# Editing a minibinder against a bacterial universal stress family protein

The target was a bacterial universal stress family protein.

Target sequence: MEKSILVAISDSASSRAVLDCVETLFLNDKEVKITLCHIFRQPSASSELMGKKFTAKETKRREAILLDARARIVNWGGDPARIHTLLAAEPYPTVADGIIDQQKKYHYDIIVIGRKKMSKAEEFVMGDASVRLVRAIEDASILVVKTRQK

Starting binder: GKIRLIIETPGPIRVGPNERGVEIFEYIANLLIKKGLLEKIIVVLDDDDDDDIDDEDFKEAEKIAKKLAKKLGRDVIIKSPFGSKKIKKKKKR

Modelled complex:
Amino acid sequence: MEKSILVAISDSASSRAVLDCVETLFLNDKEVKITLCHIFRQPSASSELMGKKFTAKETKRREAILLDARARIVNWGGDPARIHTLLAAEPYPTVADGIIDQQKKYHYDIIVIGRKKMSKAEEFVMGDASVRLVRAIEDASILVVKTRQK
Amino acid sequence: GKIRLIIETPGPIRVGPNERGVEIFEYIANLLIKKGLLEKIIVVLDDDDDDDIDDEDFKEAEKIAKKLAKKLGRDVIIKSPFGSKKIKKKKKR
């Protein structure tokens, strides 16, 4: 039975841990289809003042992040025919909103997300996105990859 | 309350299954076993819904835990607000 996996890729160091997880668990399963997804959040007001040239540059930069991630997985032995990229360029208020939207559209079996270690202040302001996703998404298993503190 | 299936690993992986998820949960658990990354299998009874945890919830949790312990060859822990119970894997012979 084919299993579809959404892998949330950010432009941060936590993406390395997410990619390591994917390589460790899923790369050798020929019935797995992997979609590497980046959620393009709604631009800030100052970003909008810079106009369409800035937005096009950010879009290309974010596409490059996805292509680099795919190239790394293929270099580790992943089958190129089963590894896809998706730039979800809707201006989502949060990354979690973007992931929920992709799940509604495509119904993945597994969602892989990363979490950075956050300070107590950051957790207070930002909340726990993994709890929100588990409550909102009932038709997928969610893997949360945490970066270990040194 | 609802029954949740949780895997804890020594690595940065944390799993929360859904309704299709028993099949996917077993798939993920087997992958983690093959890689030597599986530490614990936990069946969580959760009472954050409107319903209290009753005897039927515990019975279903035990049924799931026994099935997982047998199928995966690993002890399974049932956790609830009232405490923990270990379901041992089947003894060979």

All structures and outcomes below are computed predictions, and none has been tested experimentally.

## Glutamate 23 to leucine

Glu23, in the binder's first helix, rested against the target's Met1. In predicted binding, leucine was neither a gain nor a loss relative to the starting design, which remained the current lead. Leu23 only grazed Met1, suggesting that this contact mattered little.

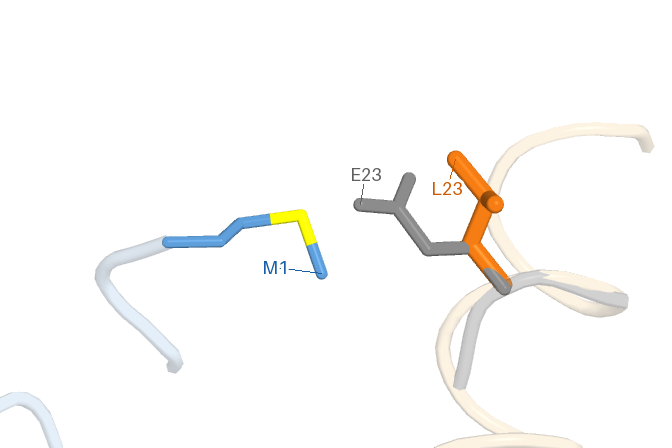
Glutamate 23 to leucine near the target's Met1, with the old side chain gray, the new one orange and target residues blue. In every panel, a dashed line is a polar contact in that particular model; the discussion ignores those that don't recur across predictions.

## Arginine 20 to tyrosine

The binder's loop residue Arg20 touched the target's Met1 and formed a salt bridge with its Asp109. Per the model, tyrosine probably impaired recognition of the target. The mutant had no reliable placement, leaving the cause unclear.

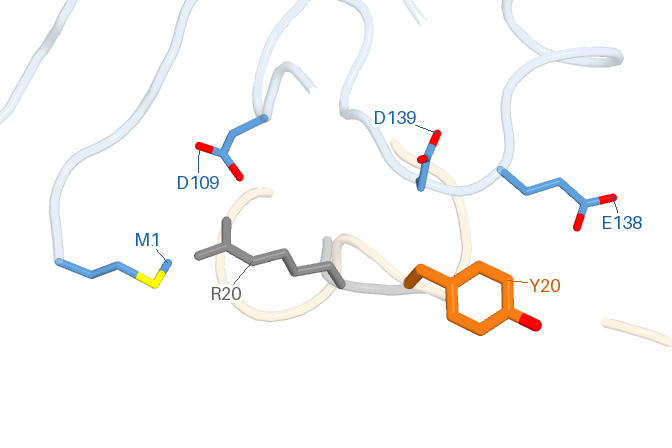
Arginine 20 to tyrosine, with the target's Met1, Asp109, Glu138 and Asp139.

## Leucine 32 to aspartate

Leu32, in the binder's first helix, lay against the target's Leu25. The aspartate mutant lost predicted affinity. The model could not dock it with confidence, perhaps because burying a charge against leucine is costly.

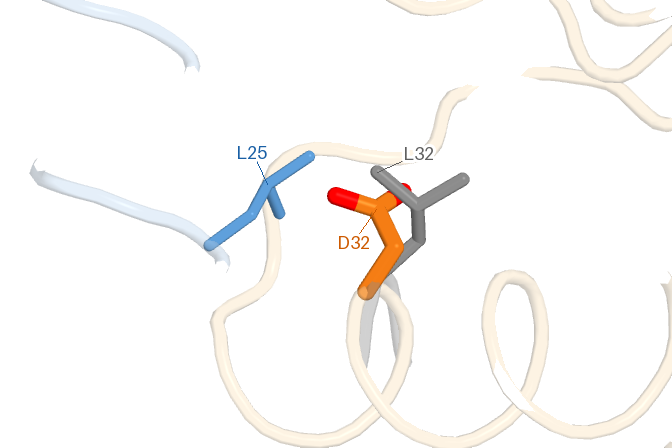
Leucine 32 to aspartate beside the target's Leu25.

## Valine 15 to glutamine

Val15, in the binder's second strand, had no consistent target contact. In modelled binding, glutamine was level with the current lead and was not kept. The binder shifted and Gln15 brushed the target's Glu138, while contacts with the target's Leu25, Asp29 and Arg135 were lost.

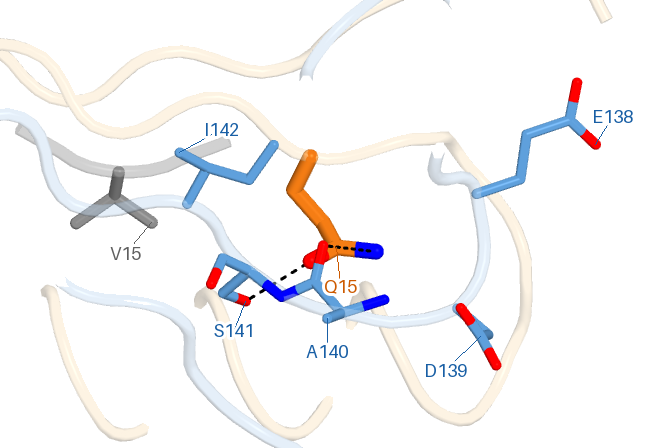
Valine 15 to glutamine near target residues Glu138 to Ile142, with the old binder overlaid on the new pose.

## Proline 17 to serine

Pro17, in the same binder strand, also lacked a steady partner. Per the model, serine probably enhanced recognition greatly, and this mutant became the current lead.

Ser17 nestled against the target's Ser141 and hydrogen-bonded to it. The binder moved, bringing its Arg4 onto the target's Val134 and switching its Arg20 from the target's Asp109 to Glu138. Proline lacks an amide hydrogen and restricts the backbone, so replacing it may have let the strand settle along the target's own, with the new hydrogen bond adding support.

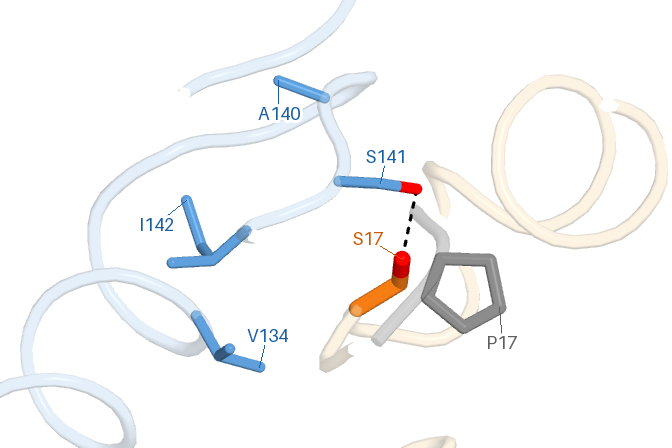
Proline 17 to serine, with the target's Val134, Ala140, Ser141 and Ile142.

## Isoleucine 24 to leucine

Ile24, in the binder's first helix, sat among the target's Lys3, Asp109, Ile110 and Ser141. The leucine mutant suffered a large drop in predicted affinity. Leu24 kept Lys3 and Asp109 but traded the other two for Ala140. The two side chains are isomers, so this site probably favored isoleucine's branching near the backbone.

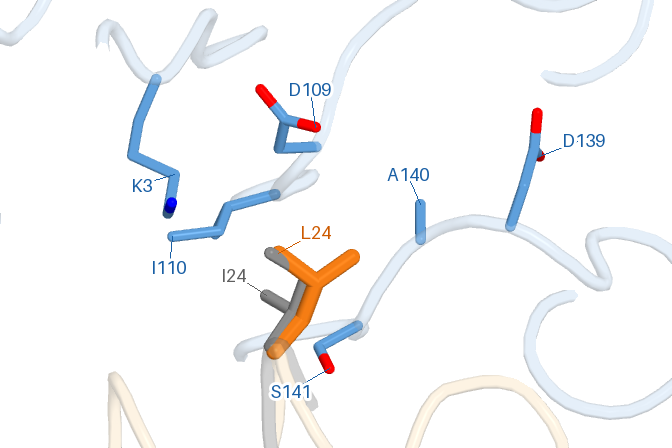
Isoleucine 24 to leucine among the target's Lys3, Asp109, Ile110, Ala140 and Ser141.

## Proline 12 to leucine

The binder's Pro12, in the loop before the second strand, touched the target's Val145 and Lys146 and shared a backbone hydrogen bond with the latter. In predicted binding, leucine was a long step backward from the current lead.

The binder shifted, and Leu12 bonded to the backbone of the target's Val144, which lost its bond to the binder's Arg14. The strand pairing had apparently slipped out of register.

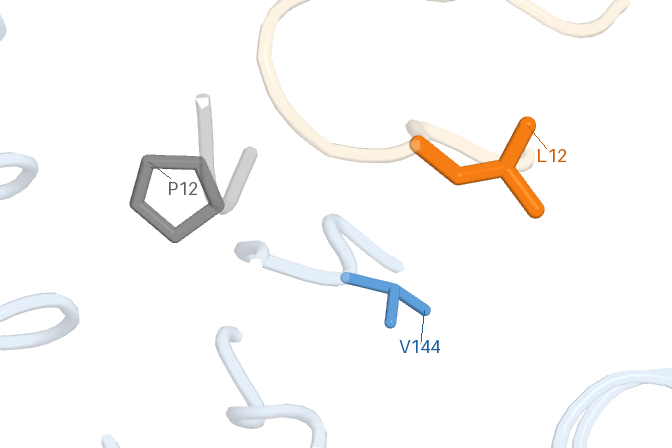
Proline 12 to leucine near the target's Val144, with the old binder overlaid on the new pose.

## Arginine 20 to leucine

In the current lead, the binder's Arg20 leaned on the target's Glu138 and formed a salt bridge with it. Per the model, leucine probably left recognition intact, and the lead stood. Leu20 still touched Glu138, suggesting that the charge pairing was dispensable.

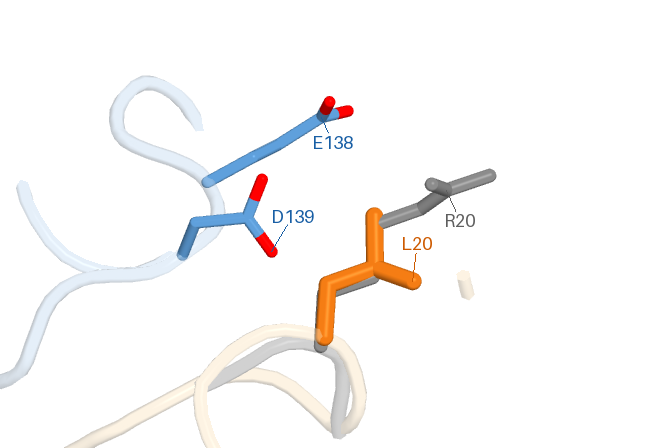
Arginine 20 to leucine beside the target's Glu138 and Asp139.

## Proline 12 to valine

This edit returned to the binder's Pro12, which lay against the target's Val145 and Lys146. The valine mutant lost much of its predicted affinity. As with leucine, the binder moved and residue 12 took over the backbone bond to the target's Val144. Two hydrophobic replacements behaving alike suggested that proline's rigid ring helped set the register.

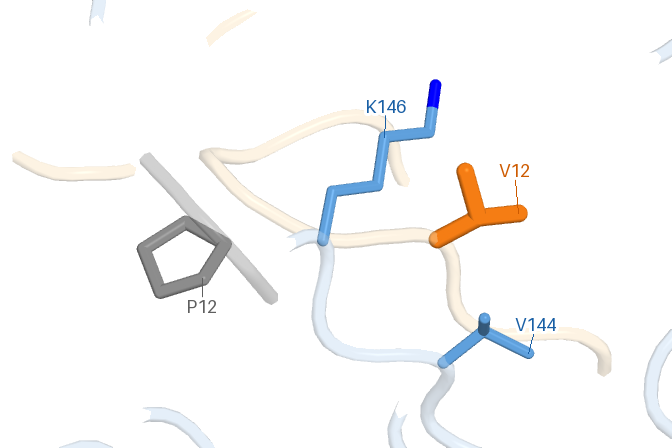
Proline 12 to valine near the target's Val144 and Lys146, with the old binder overlaid on the new pose.

## Leucine 32 to phenylalanine

The binder's Leu32 still rested on the target's Leu25. In computed binding, phenylalanine neither gained nor lost ground and was not adopted. Phe32 kept that contact, while a few others came and went elsewhere. Taken with the aspartate result, this implied that being hydrophobic mattered more here than exact size.

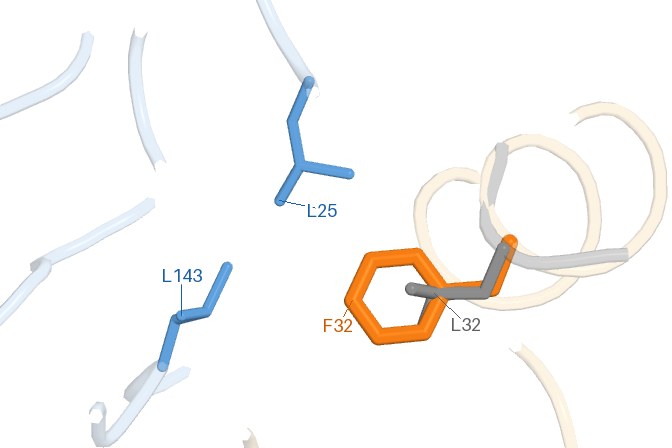
Leucine 32 to phenylalanine, with the target's Leu25 and Leu143.

## Arginine 20 to histidine

This edit again replaced the binder's Arg20, the salt-bridge partner of the target's Glu138. Per the model, histidine probably preserved recognition, leaving the lead unchanged. Like leucine, His20 touched Glu138 without a salt bridge. Tyrosine had been tried from the earlier pose, so its loss was not directly comparable.

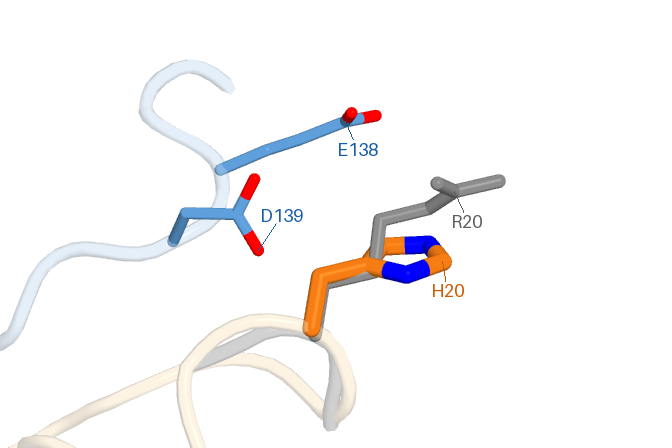
Arginine 20 to histidine beside the target's Glu138 and Asp139.

## Tyrosine 27 to histidine

Tyr27, in the binder's first helix, lay against the target's Lys3 and Ile110 and hydrogen-bonded to its Asp29. The histidine mutant lost predicted affinity. His27 retained only Lys3, probably because the shorter side chain could not reach the other two.

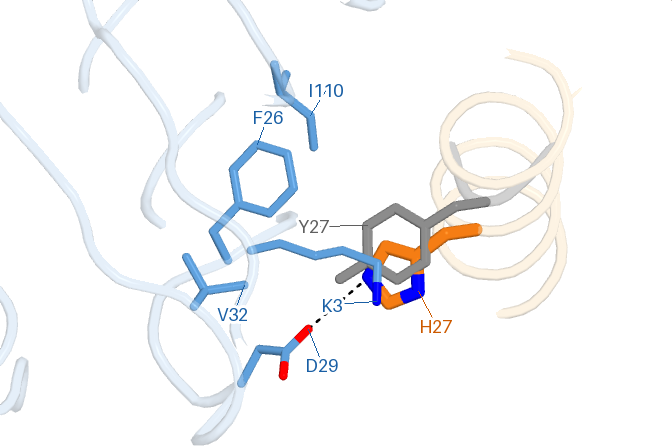
Tyrosine 27 to histidine among the target's Lys3, Asp29 and Ile110.

## Tyrosine 27 to phenylalanine

This edit removed just the hydroxyl from the binder's Tyr27, the hydrogen-bond partner of the target's Asp29. In predicted binding, it fell far behind the current lead. No trustworthy pose emerged, but both replacements pointed to the value of a hydroxyl that could reach Asp29.

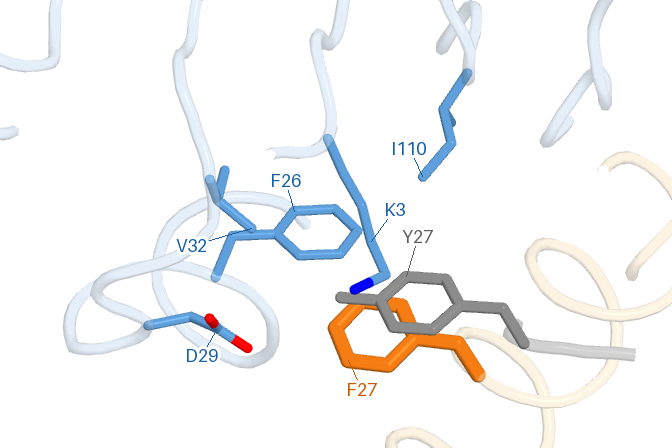
Tyrosine 27 to phenylalanine among the target's Lys3, Asp29 and Ile110.

## Asparagine 18 to threonine

Asn18, in the binder's second strand, hydrogen-bonded to the backbone of the target's Val134. Per the model, threonine probably impaired recognition severely. Thr18 merely skimmed the target's Glu138, and the binder shifted, pulling its Pro12 off the target's Val145 and Lys146. Threonine is polar too, but likely lacked the reach of asparagine's amide.

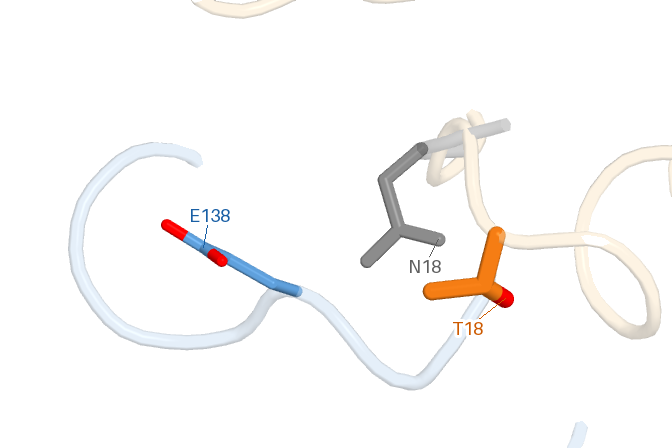
Asparagine 18 to threonine near the target's Glu138, with the old binder overlaid on the new pose.

## Glycine 16 to leucine

Gly16, in the same binder strand, shared a backbone hydrogen bond with the target's Ile142. The leucine mutant gained predicted affinity and became the current lead, carrying Ser17 with it.

Leu16 kept the bond and added contacts with Ser130 and Val134 on a target helix. Covering surface that glycine left bare apparently outweighed the loss of a salt bridge between the binder's Asp46 and the target's Arg135.

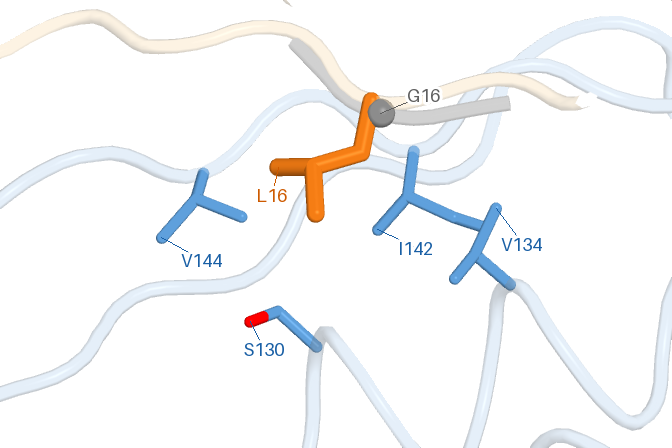
Glycine 16 to leucine, with the target's Ser130, Val134, Ile142 and Val144.

## Arginine 14 to glutamate

Arg14, also in the binder's second strand, bonded backbone to backbone with the target's Val144 and sat near the like charge of its Arg115. In predicted binding, glutamate matched the current lead and was not kept. Glu14 preserved the backbone bond and formed a salt bridge with the target's Lys146. The better charge match may have counted for little because water screens exposed charges.

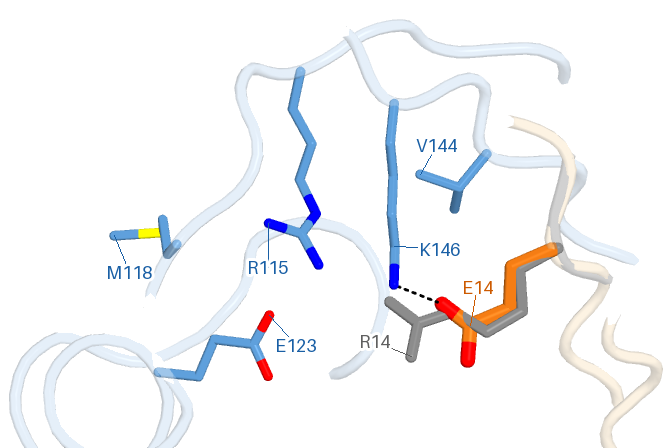
Arginine 14 to glutamate, with the target's Arg115, Val144 and Lys146.

## Lysine 86 to leucine

Lys86, in the binder's fifth strand, made no lasting contact with the target. Per the model, leucine probably left recognition unchanged, and the lead stood. Leu86 found no partner either, as suited a position away from the interface.

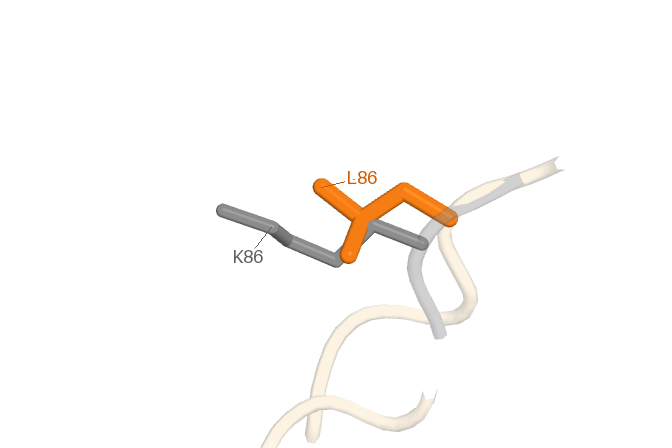
Lysine 86 to leucine, with no target residue close enough to draw.

## Arginine 14 to proline

This edit revisited the binder's Arg14, whose backbone paired with the target's Val144. The proline mutant lost predicted affinity by a wide margin. Pro14 held no steady contact, the binder moved, and its Pro12 left the target's Val145 and Lys146. Unlike arginine and glutamate, proline cannot donate a backbone hydrogen bond, which probably broke the pairing.

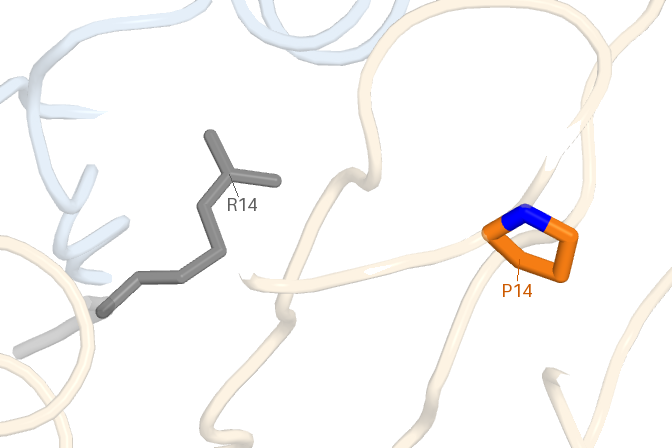
Arginine 14 to proline, with the old binder overlaid on the new pose and no target residue close enough to draw.

## The final design

The best design carried two edits, proline 17 to serine and glycine 16 to leucine. Its interface was modelled with confidence, and its predicted binding was far better than the starting binder's.

Final binder: GKIRLIIETPGPIRVLSNERGVEIFEYIANLLIKKGLLEKIIVVLDDDDDDDIDDEDFKEAEKIAKKLAKKLGRDVIIKSPFGSKKIKKKKKR

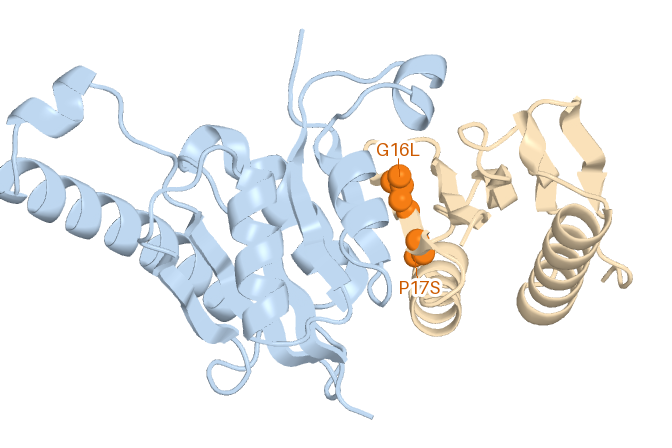
The final complex, with the target pale blue, the binder pale orange and the changed side chains as orange spheres.

## What this target wants from a binder

The predictions favored a binder strand paired with the target's Ser141 to Lys146. On the binder, that meant proline at 12, a free backbone amide at 14, leucine at 16 to cover the target's Val134, serine at 17 for its Ser141, and asparagine at 18 to reach the Val134 backbone.

On the binder's helix, they favored isoleucine at 24 against the target's Ile110, tyrosine at 27 for its Asp29, and a hydrophobic residue at 32 against its Leu25. Changing the charge at binder positions 14, 20, 23 or 86 brought no predicted gain.

The model argued against proline at binder positions 14 and 17, aspartate at 32, and even conservative swaps at 18, 24 and 27, where shape and hydrogen-bond reach appeared to matter most.